Designing a minibinder against an archaeal HIT family protein

The target was a HIT family protein from Archaea, possibly a single domain of it: MQDCIFCRIVKGEIPCHMVYEDRYIIAFLDINPMTEGHTLVVSKEHIESFSDTSSYIATNIAESSVKIAGALKKALKPEGFNYFINEGKVAGQLVMHLHMHVVPRYGDDDVKFEAGSKVELDEEEMKAIAERISKEI

The starting design was a 92-residue minibinder: GREERQKAALAAGVARLREDKLFRKLKKEHPKEYDEIMKAAEEFVSGPGVSSESINAFAFALFDKYPGKNPLISFAILKILYKLLEVNARTQ

Structure prediction before any mutation:
């Protein structure tokens, strides 16, 4: 087996604070949580990137995250949530195994997402980009 | 240069783990393992050529050395892994 920390957690070789498990995913607390209840929704299959997964696994991650957010509402009473997947090193992916972050938000938390400089594109550029993308779908 | 800044950042990251609540508890409850793990991490970050691959290999060697299911030790190794990966990514 390739050396992957999340694969070892999936196999039970490394402990976790599990909150949910089914056939396709395991969900457990992030050990370096941004907020109380910060949960990782992890594919059991070793897949590195969200853009490379099957629609079925992507659907199961989404359905599981809704279920987990519901449980977090009842248990911890957050005021909101952030959901995100980091894909690739440039986007902040540190463990190369597909996982979604479910981050409960509280009015007094200090979590910040820093936006970069805005990209300026004119109408012609926007139209051309939209056409290029839609052509590949 | 860049290598010196990376080594300093990695060493600072390891040093900050000493103040982490989990590491304070590990030191209190398992002082021998704490000393061994922290010494190993400090030696690793002092060595040449730290990369994502070598960081993962280092963490897996620690997991293999402490194979019992002691959650405190396992979670400490996980925190070391995540700290090193985070710092490595920022200093590339």
């Amino acid at each position: 087996m390739q050396d992957c920390i999340f694969c070892r957690i999936v196999k039970g070789e490394i402990p976790c604070h599990m909150v949910y498990e089914d056939r396709y995913i395991i969900a457990f607390l992030d050990i370096n949580p941004m907020t109380e209840g910060h949960t990782l929704v992890v594919s059991k299959e070793h897949i590195e990137s969200f853009s490379d997964t099957s629609s079925y696994i992507a659907t199961n991650i989404a359905e599981s995250s809704v279920k987990i957010a519901g449980a977090l509402k009842k248990a911890l009473k957050p005021e909101g949530f952030n959901y995100f997947i980091n894909e690739g090193k440039v986007a902040g992916q540190l463990v190369m195994h597909l996982h979604m972050h479910v981050v409960p938000r509280y009015g007094d938390d200090d979590v910040k997402f820093e936006a970069g400089s805005k990209v300026e594109l004119d109408e012609e550029e926007m139209k051309a980009i939209a056409e290029r993308i839609s052509k590949e779908i | 240069g860049r290598e010196e800044r990376q080594k300093a950042a990695l060493a600072a990251g390891v040093a900050r783990l000493r103040e982490d609540k989990l590491f304070r508890k590990l030191k209190k409850e398992h002082p021998k393992e704490y000393d061994e793990i922290m010494k190993a991490a400090e030696e690793f970050v002092s060595g040449p050529g730290v990369s994502s691959e070598s960081i993962n290999a280092f963490a897996f060697a620690l997991f293999d050395k402490y194979p019992g299911k002691n959650p405190l030790i396992s979670f400490a190794i996980l925190k070391i892994l995540y700290k090193l990966l985070e710092v490595n990514a920022r200093t590339q």

Every structure and binding effect described here was computed, and none was measured.

According to the model, p.Pro71Lys likely had little effect on binding. Pro71, in the binder's fifth helix, only grazed target Pro15, whereas lysine rested against it. The closer contact brought no evident benefit, so the starting design remained the incumbent, the best design so far and the parent of the next variant.

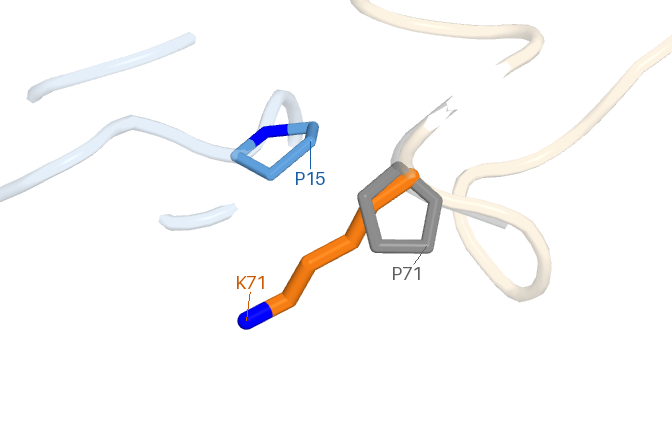
The p.Pro71Lys substitution beside target Pro15, with the old side chain in gray, the new one in orange and the target in blue. Here and below, any dashes link polar atoms that lie close in one sampled model; the description keeps to bonds found in a majority of the models.

The substitution p.Tyr82Trp made the binder worse in predicted binding. Tyr82, also in helix 5, lay against target Ile31, while tryptophan settled on target Asn32 and Leu94 instead. The larger ring may have been an awkward fit between these loop residues, and tyrosine stayed.

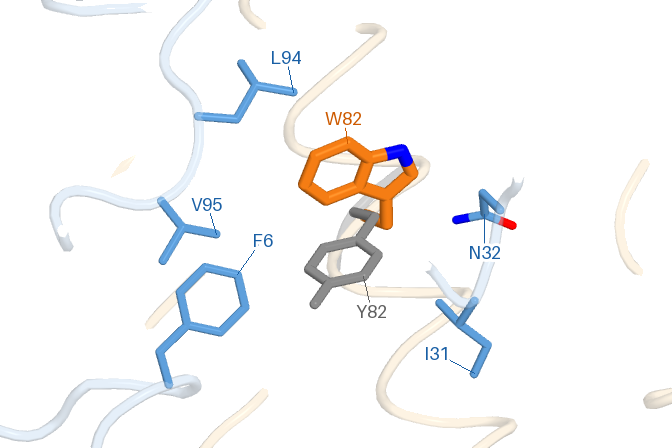
The p.Tyr82Trp substitution with target Phe6, Ile31, Asn32, Leu94 and Val95.

With p.Phe60Trp + p.Pro71Asp + p.Leu85Trp, computed affinity fell. In helix 4, Trp60 kept the phenylalanine's contacts with target Asp3, Cys4, Ile5 and Arg8 and added Ile14. In helix 5, Asp71 pressed on target Pro15, and position 85 traded target Leu94 for Ile5 and Val95. Elsewhere, binder Asp64 lost its salt bridge to target Arg8. That loss may have outweighed the added packing, but no single substitution could be blamed.

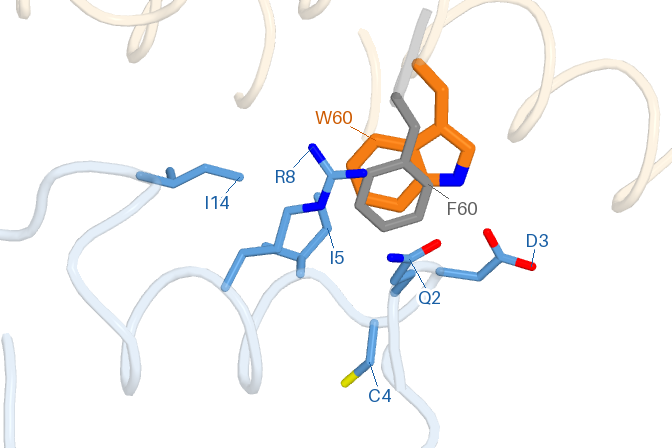
The p.Phe60Trp substitution with target Asp3, Cys4, Ile5, Arg8 and Ile14.

The model suggested that p.Leu85Phe likely diminished binding. Both leucine and phenylalanine leaned on target Leu94, so the contacts alone did not explain the drop.

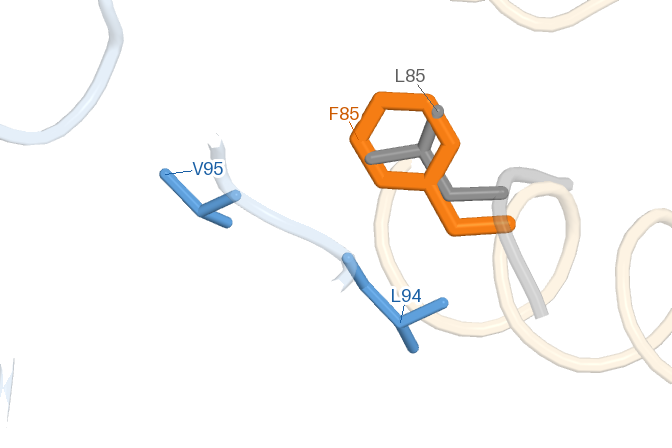
The p.Leu85Phe substitution beside target Leu94 and Val95.

A binder carrying p.Leu85Val was predicted to bind the target less well. Valine, too, kept the contact with target Leu94. Since a larger and a smaller hydrophobic residue both lost to the incumbent, leucine's length and shape probably suited this spot in a way that simple contact did not capture.

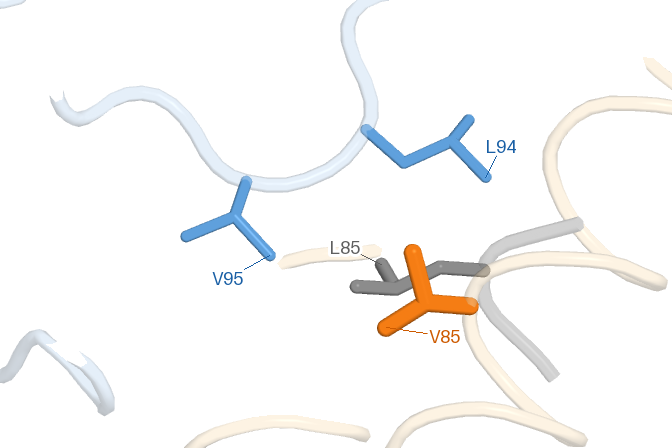
The p.Leu85Val substitution beside target Leu94 and Val95.

When the binder was modified by p.Lys79Ala, its expected affinity dropped. Lys79, in helix 5, had lain along target Ile31 and formed hydrogen bonds to that residue's backbone and to target Asn32. Alanine hardly reached Ile31, although binder Leu78 picked up a contact there. Lysine offers a greasy stem and a hydrogen-bonding tip, and this target loop seemed to make use of both.

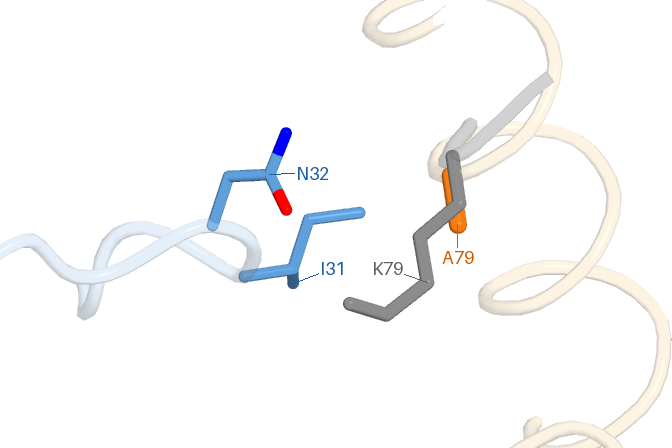
The p.Lys79Ala substitution with target Ile31 and Asn32.

By the model's account, p.Phe75Leu likely weakened binding a great deal. From helix 5, Phe75 had spread across target Pro15, Cys16, His17 and Ile31, of which leucine retained only Pro15 and Ile31. Binder Leu78 also shifted from target Ile14 to Ile31. A broad, flat ring apparently covered this loop surface in a way that a branched side chain could not.

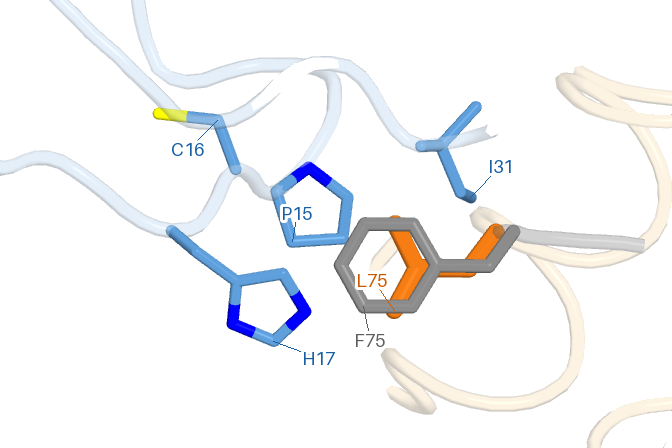
The p.Phe75Leu substitution with target Pro15, Cys16, His17 and Ile31.

The combination p.Leu22Pro + p.Leu78Tyr + p.Leu85Ser made predicted binding far worse. In the incumbent, Leu22 in helix 2 brushed target Ile31, Leu78 sat on target Ile5 and Ile14, and Leu85 met target Leu94. The variant could not be placed reliably on the target, leaving its contacts unknown. Proline tends to break helices, tyrosine adds bulk and serine gives up hydrophobic surface, so any of them could have contributed.

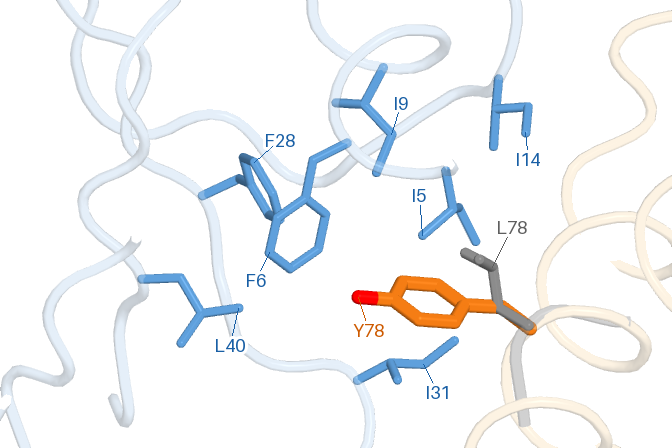
The p.Leu78Tyr substitution among target residues including Ile5, Phe6, Ile9, Ile14 and Ile31.

With p.Phe60Tyr + p.Phe75Leu + p.Lys79Leu, computed affinity fell steeply, and again no trustworthy arrangement of the complex emerged. Leu75 had already been very costly alone and may have been enough to explain this. Leu79 also lacked the amino group that had bonded to target Ile31 and Asn32. The effect of adding a hydroxyl at position 60, previously beside target Asp3 and Arg8, could not be separated out.

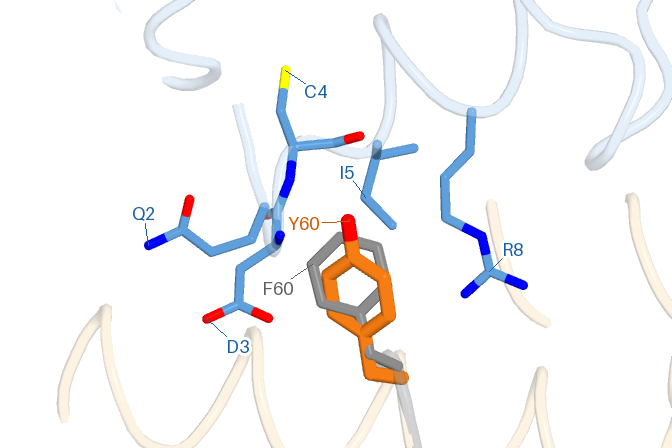
The p.Phe60Tyr substitution with target Gln2, Asp3, Cys4, Ile5 and Arg8.

The model indicated that p.Leu78Asn + p.Leu81Ile + p.Glu86Asp likely reduced binding severely. All three lay in helix 5, where Leu78 had touched target Ile5 and Ile14, Leu81 had rested on target Ile5, and Glu86 had skimmed target Leu94. The new complex was too uncertain to interpret. Putting a polar amide at position 78 against the target's isoleucines was a plausible cause, though it was not tested alone.

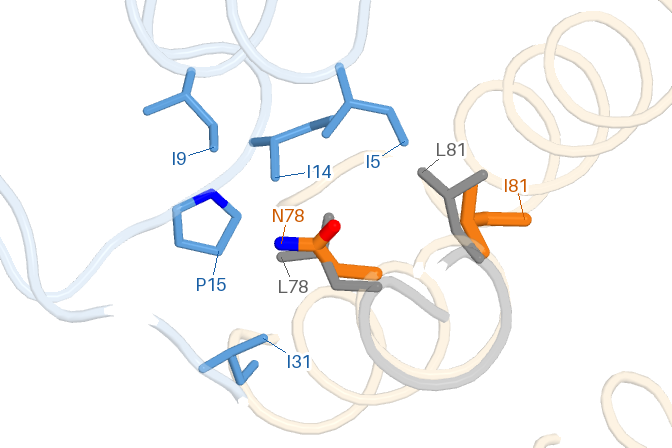
The p.Leu78Asn and p.Leu81Ile substitutions with target Ile5, Ile9, Ile14, Pro15 and Ile31.

A binder with p.Phe75Ile + p.Leu78Ile + p.Lys79His was expected to bind much worse. Ile75 lost target Cys16 and His17 and only grazed Pro15 and Ile31. Ile78 kept target Ile5 and Ile14 and added Ile31, while His79 stayed against target Ile31 without the lysine's hydrogen bonds. The losses echoed those of the single substitutions at 75 and 79, and the starting design was still the incumbent.

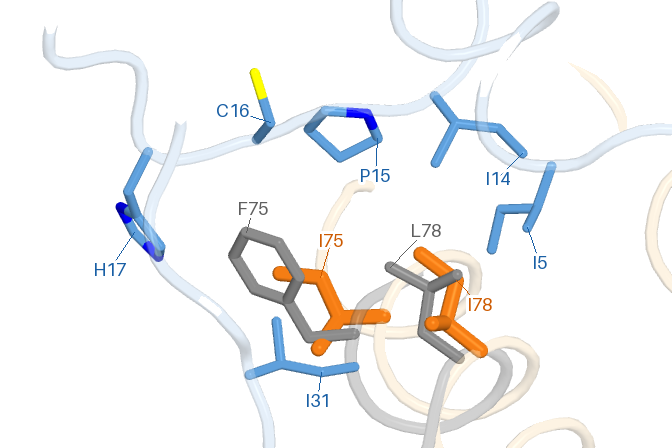
The p.Leu78Ile and p.Phe75Ile substitutions with target Ile5, Ile14, Pro15, Cys16, His17 and Ile31.

Through p.Leu81Trp, the binder's predicted affinity rose. Leucine had reached only target Ile5, whereas tryptophan also met target Phe6 and Val95. Nearby, binder Tyr82 moved from target Ile31 to Asn32 and Leu94, and binder Leu78 let go of target Ile5. The large indole ring probably filled hydrophobic space between a target helix and loop that leucine had left open. This variant became the incumbent.

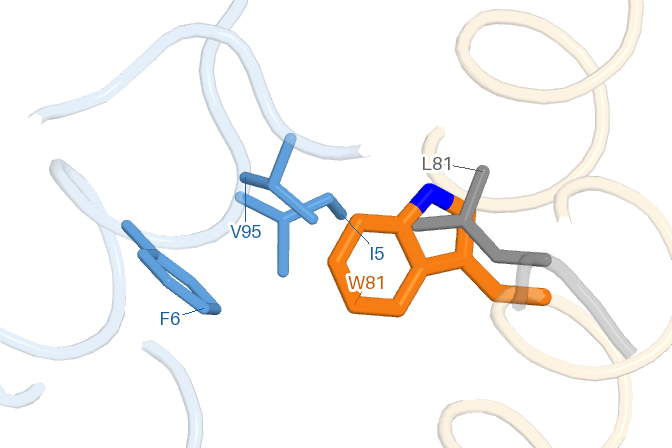
The p.Leu81Trp substitution with target Ile5, Phe6 and Val95.

According to the model, p.Ser52Asp + p.Pro71Lys + p.Tyr82Ile likely enhanced binding. Neither Ser52, in helix 4, nor Pro71 had a steady target contact in the incumbent. Now Asp52 formed a salt bridge with target Lys89, and Lys71 lay against target Pro15. Ile82 gave up the tyrosine's packing on target Asn32 and Leu94, only brushing them along with Ile31 and Val95, while binder Glu86 gained a hydrogen bond to target Asn32 and a contact with Leu94.

The new charge pair was an attractive explanation, especially as p.Pro71Lys had been neutral in the starting design, but the smaller residue at 82 may also have made room for Glu86. All three substitutions were carried forward together.

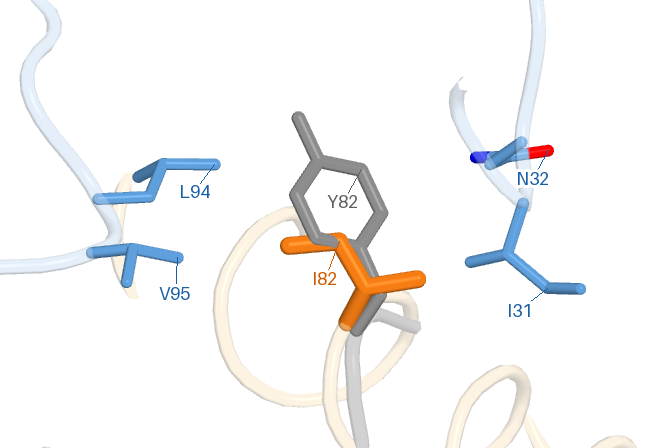
The p.Tyr82Ile substitution with target Ile31, Asn32, Leu94 and Val95.

The substitution p.Phe60Asn made the binder better in modelled binding. Phenylalanine had covered target Asp3, Cys4, Ile5 and Arg8. Asparagine stayed against target Asp3 and formed hydrogen bonds to its backbone and to target Arg8. Binder Lys79 also took over from Glu86 in bonding to target Asn32, and binder Leu78 lost a contact with target Ile31. This charged patch seemed to suit a small polar side chain better than an aromatic one, and Asn60 joined the incumbent.

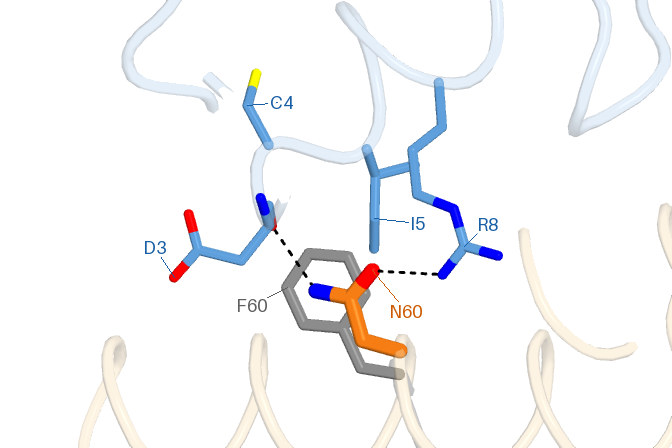
The p.Phe60Asn substitution with target Asp3, Cys4, Ile5 and Arg8.

With p.Asn56Arg + p.Ser74Asp + p.Phe75Tyr, expected affinity dropped sharply. Position 56 in helix 4 went from grazing target Ile5 to resting on Asp3, and Asp74 in helix 5 kept the serine's contact with target Pro15. Tyr75 gained a hydrogen bond to target His17 but lost Cys16. Elsewhere, binder Phe63 parted from target Ile5, binder Leu78 from target Ile14, and binder Asp64 from target Arg8. The new contacts apparently did not repay these scattered losses, whichever substitution caused them.

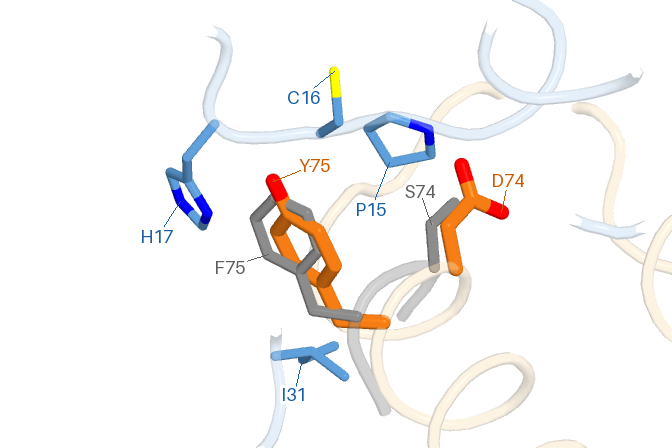
The p.Phe75Tyr and p.Ser74Asp substitutions with target Pro15, Cys16, His17 and Ile31.

The model suggested that p.Asp64Glu likely diminished binding greatly. Glutamate has the same charge and just one more methylene group, yet the salt bridge from helix 4 to target Arg8 dwindled to a glancing contact. Binder Asn60 also lost its bond to the target Asp3 backbone, and binder Phe63 and Trp81 lost target Ile5 and Phe6, respectively. The charge pair seemed to depend on exact reach and may have held the surrounding interface in register.

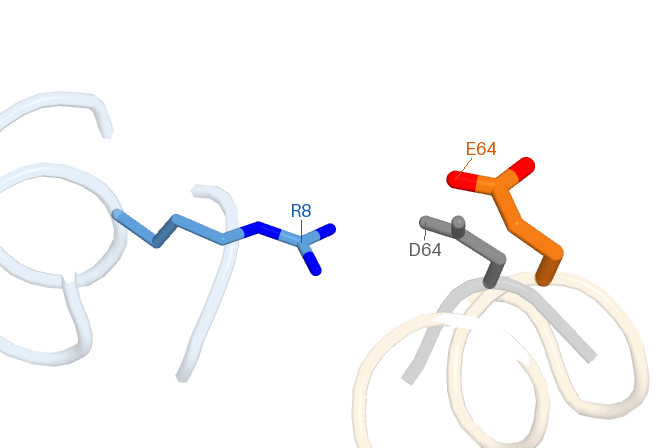
The p.Asp64Glu substitution beside target Arg8.

A binder carrying p.Asp52Arg + p.Phe63Tyr + p.Phe75Met was predicted to bind far worse. Arg52 exchanged the salt bridge with target Lys89 for a hydrogen bond to the target Leu94 backbone and contact with Met96. Tyr63, in helix 4, kept target Ile14 but lost Ile5, and Met75 held only target Pro15 and Ile31. Binder Asp64 lost its salt bridge, and binder Trp81 slipped off target Phe6 and Val95. Reversing the charge at 52 and removing the ring at 75 were both plausible causes.

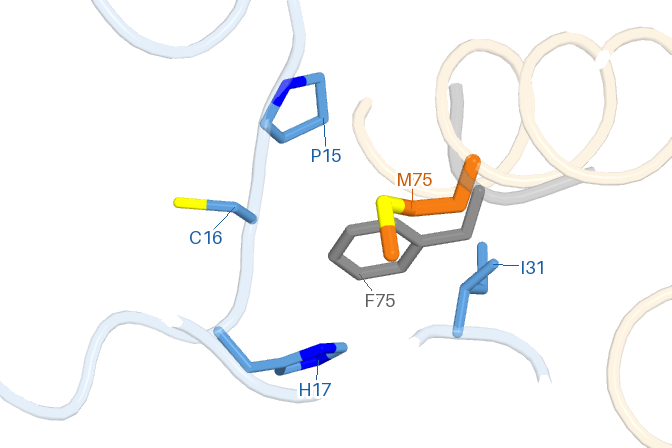
The p.Phe75Met substitution with target Pro15, Cys16, His17 and Ile31.

When the binder was modified by p.Leu78Met, its computed affinity fell. Leucine had rested on target Ile14, whereas methionine turned to target Ile31. The compact, branched leucine probably fitted this hydrophobic patch better than a longer, more flexible chain, and the incumbent stood.

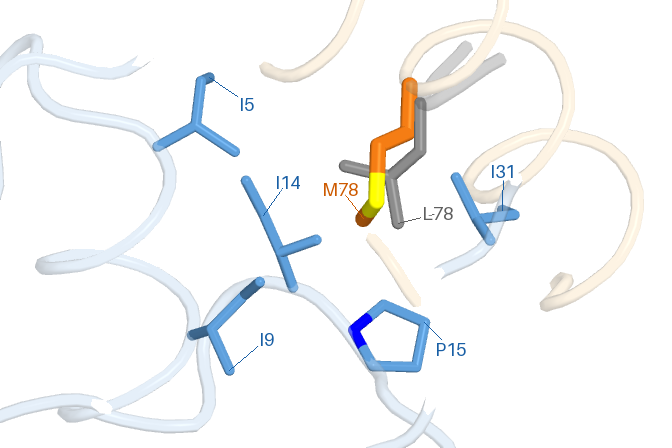
The p.Leu78Met substitution with target Ile5, Ile9, Ile14, Pro15 and Ile31.

The best design overall carried p.Ser52Asp + p.Phe60Asn + p.Pro71Lys + p.Leu81Trp + p.Tyr82Ile. It was predicted to bind far better than the starting design, and its interface was modelled with confidence.

Its sequence was: GREERQKAALAAGVARLREDKLFRKLKKEHPKEYDEIMKAAEEFVSGPGVSDESINAFANALFDKYPGKNKLISFAILKIWIKLLEVNARTQ

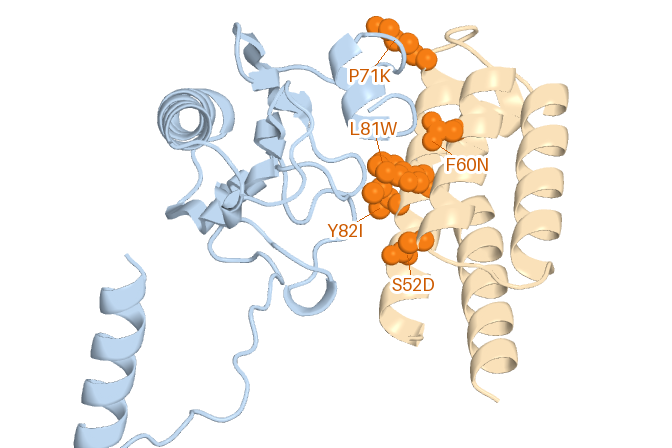
The whole final complex, with the target in pale blue, the binder in pale orange and the side chains that differ from the start as orange spheres.

For this target, the predictions favored a hydrophobic core presented by binder helices 4 and 5. Phenylalanine at 75 covered target Pro15, Cys16, His17 and Ile31, and tryptophan at 81 spanned target Ile5, Phe6 and Val95. Binder Phe63 lay on target Ile5 and Ile14, while leucines at 78 and 85 suited target Ile14 and Leu94, respectively.

Around that core, they favored polar side chains of matching reach: aspartate at 64 for target Arg8, asparagine at 60 for target Asp3 and Arg8, and lysine at 79 for target Ile31 and Asn32. Aspartate at 52, facing target Lys89, was supported only as part of a group with binder Lys71 and Ile82.

The predictions argued against tryptophan at 82, stripping the hydrogen bonds from 79, and assuming that similar residues are interchangeable. Glutamate at 64, leucine at 75, methionine at 78, and valine or phenylalanine at 85 each preserved charge or hydrophobic character, and each lowered predicted affinity.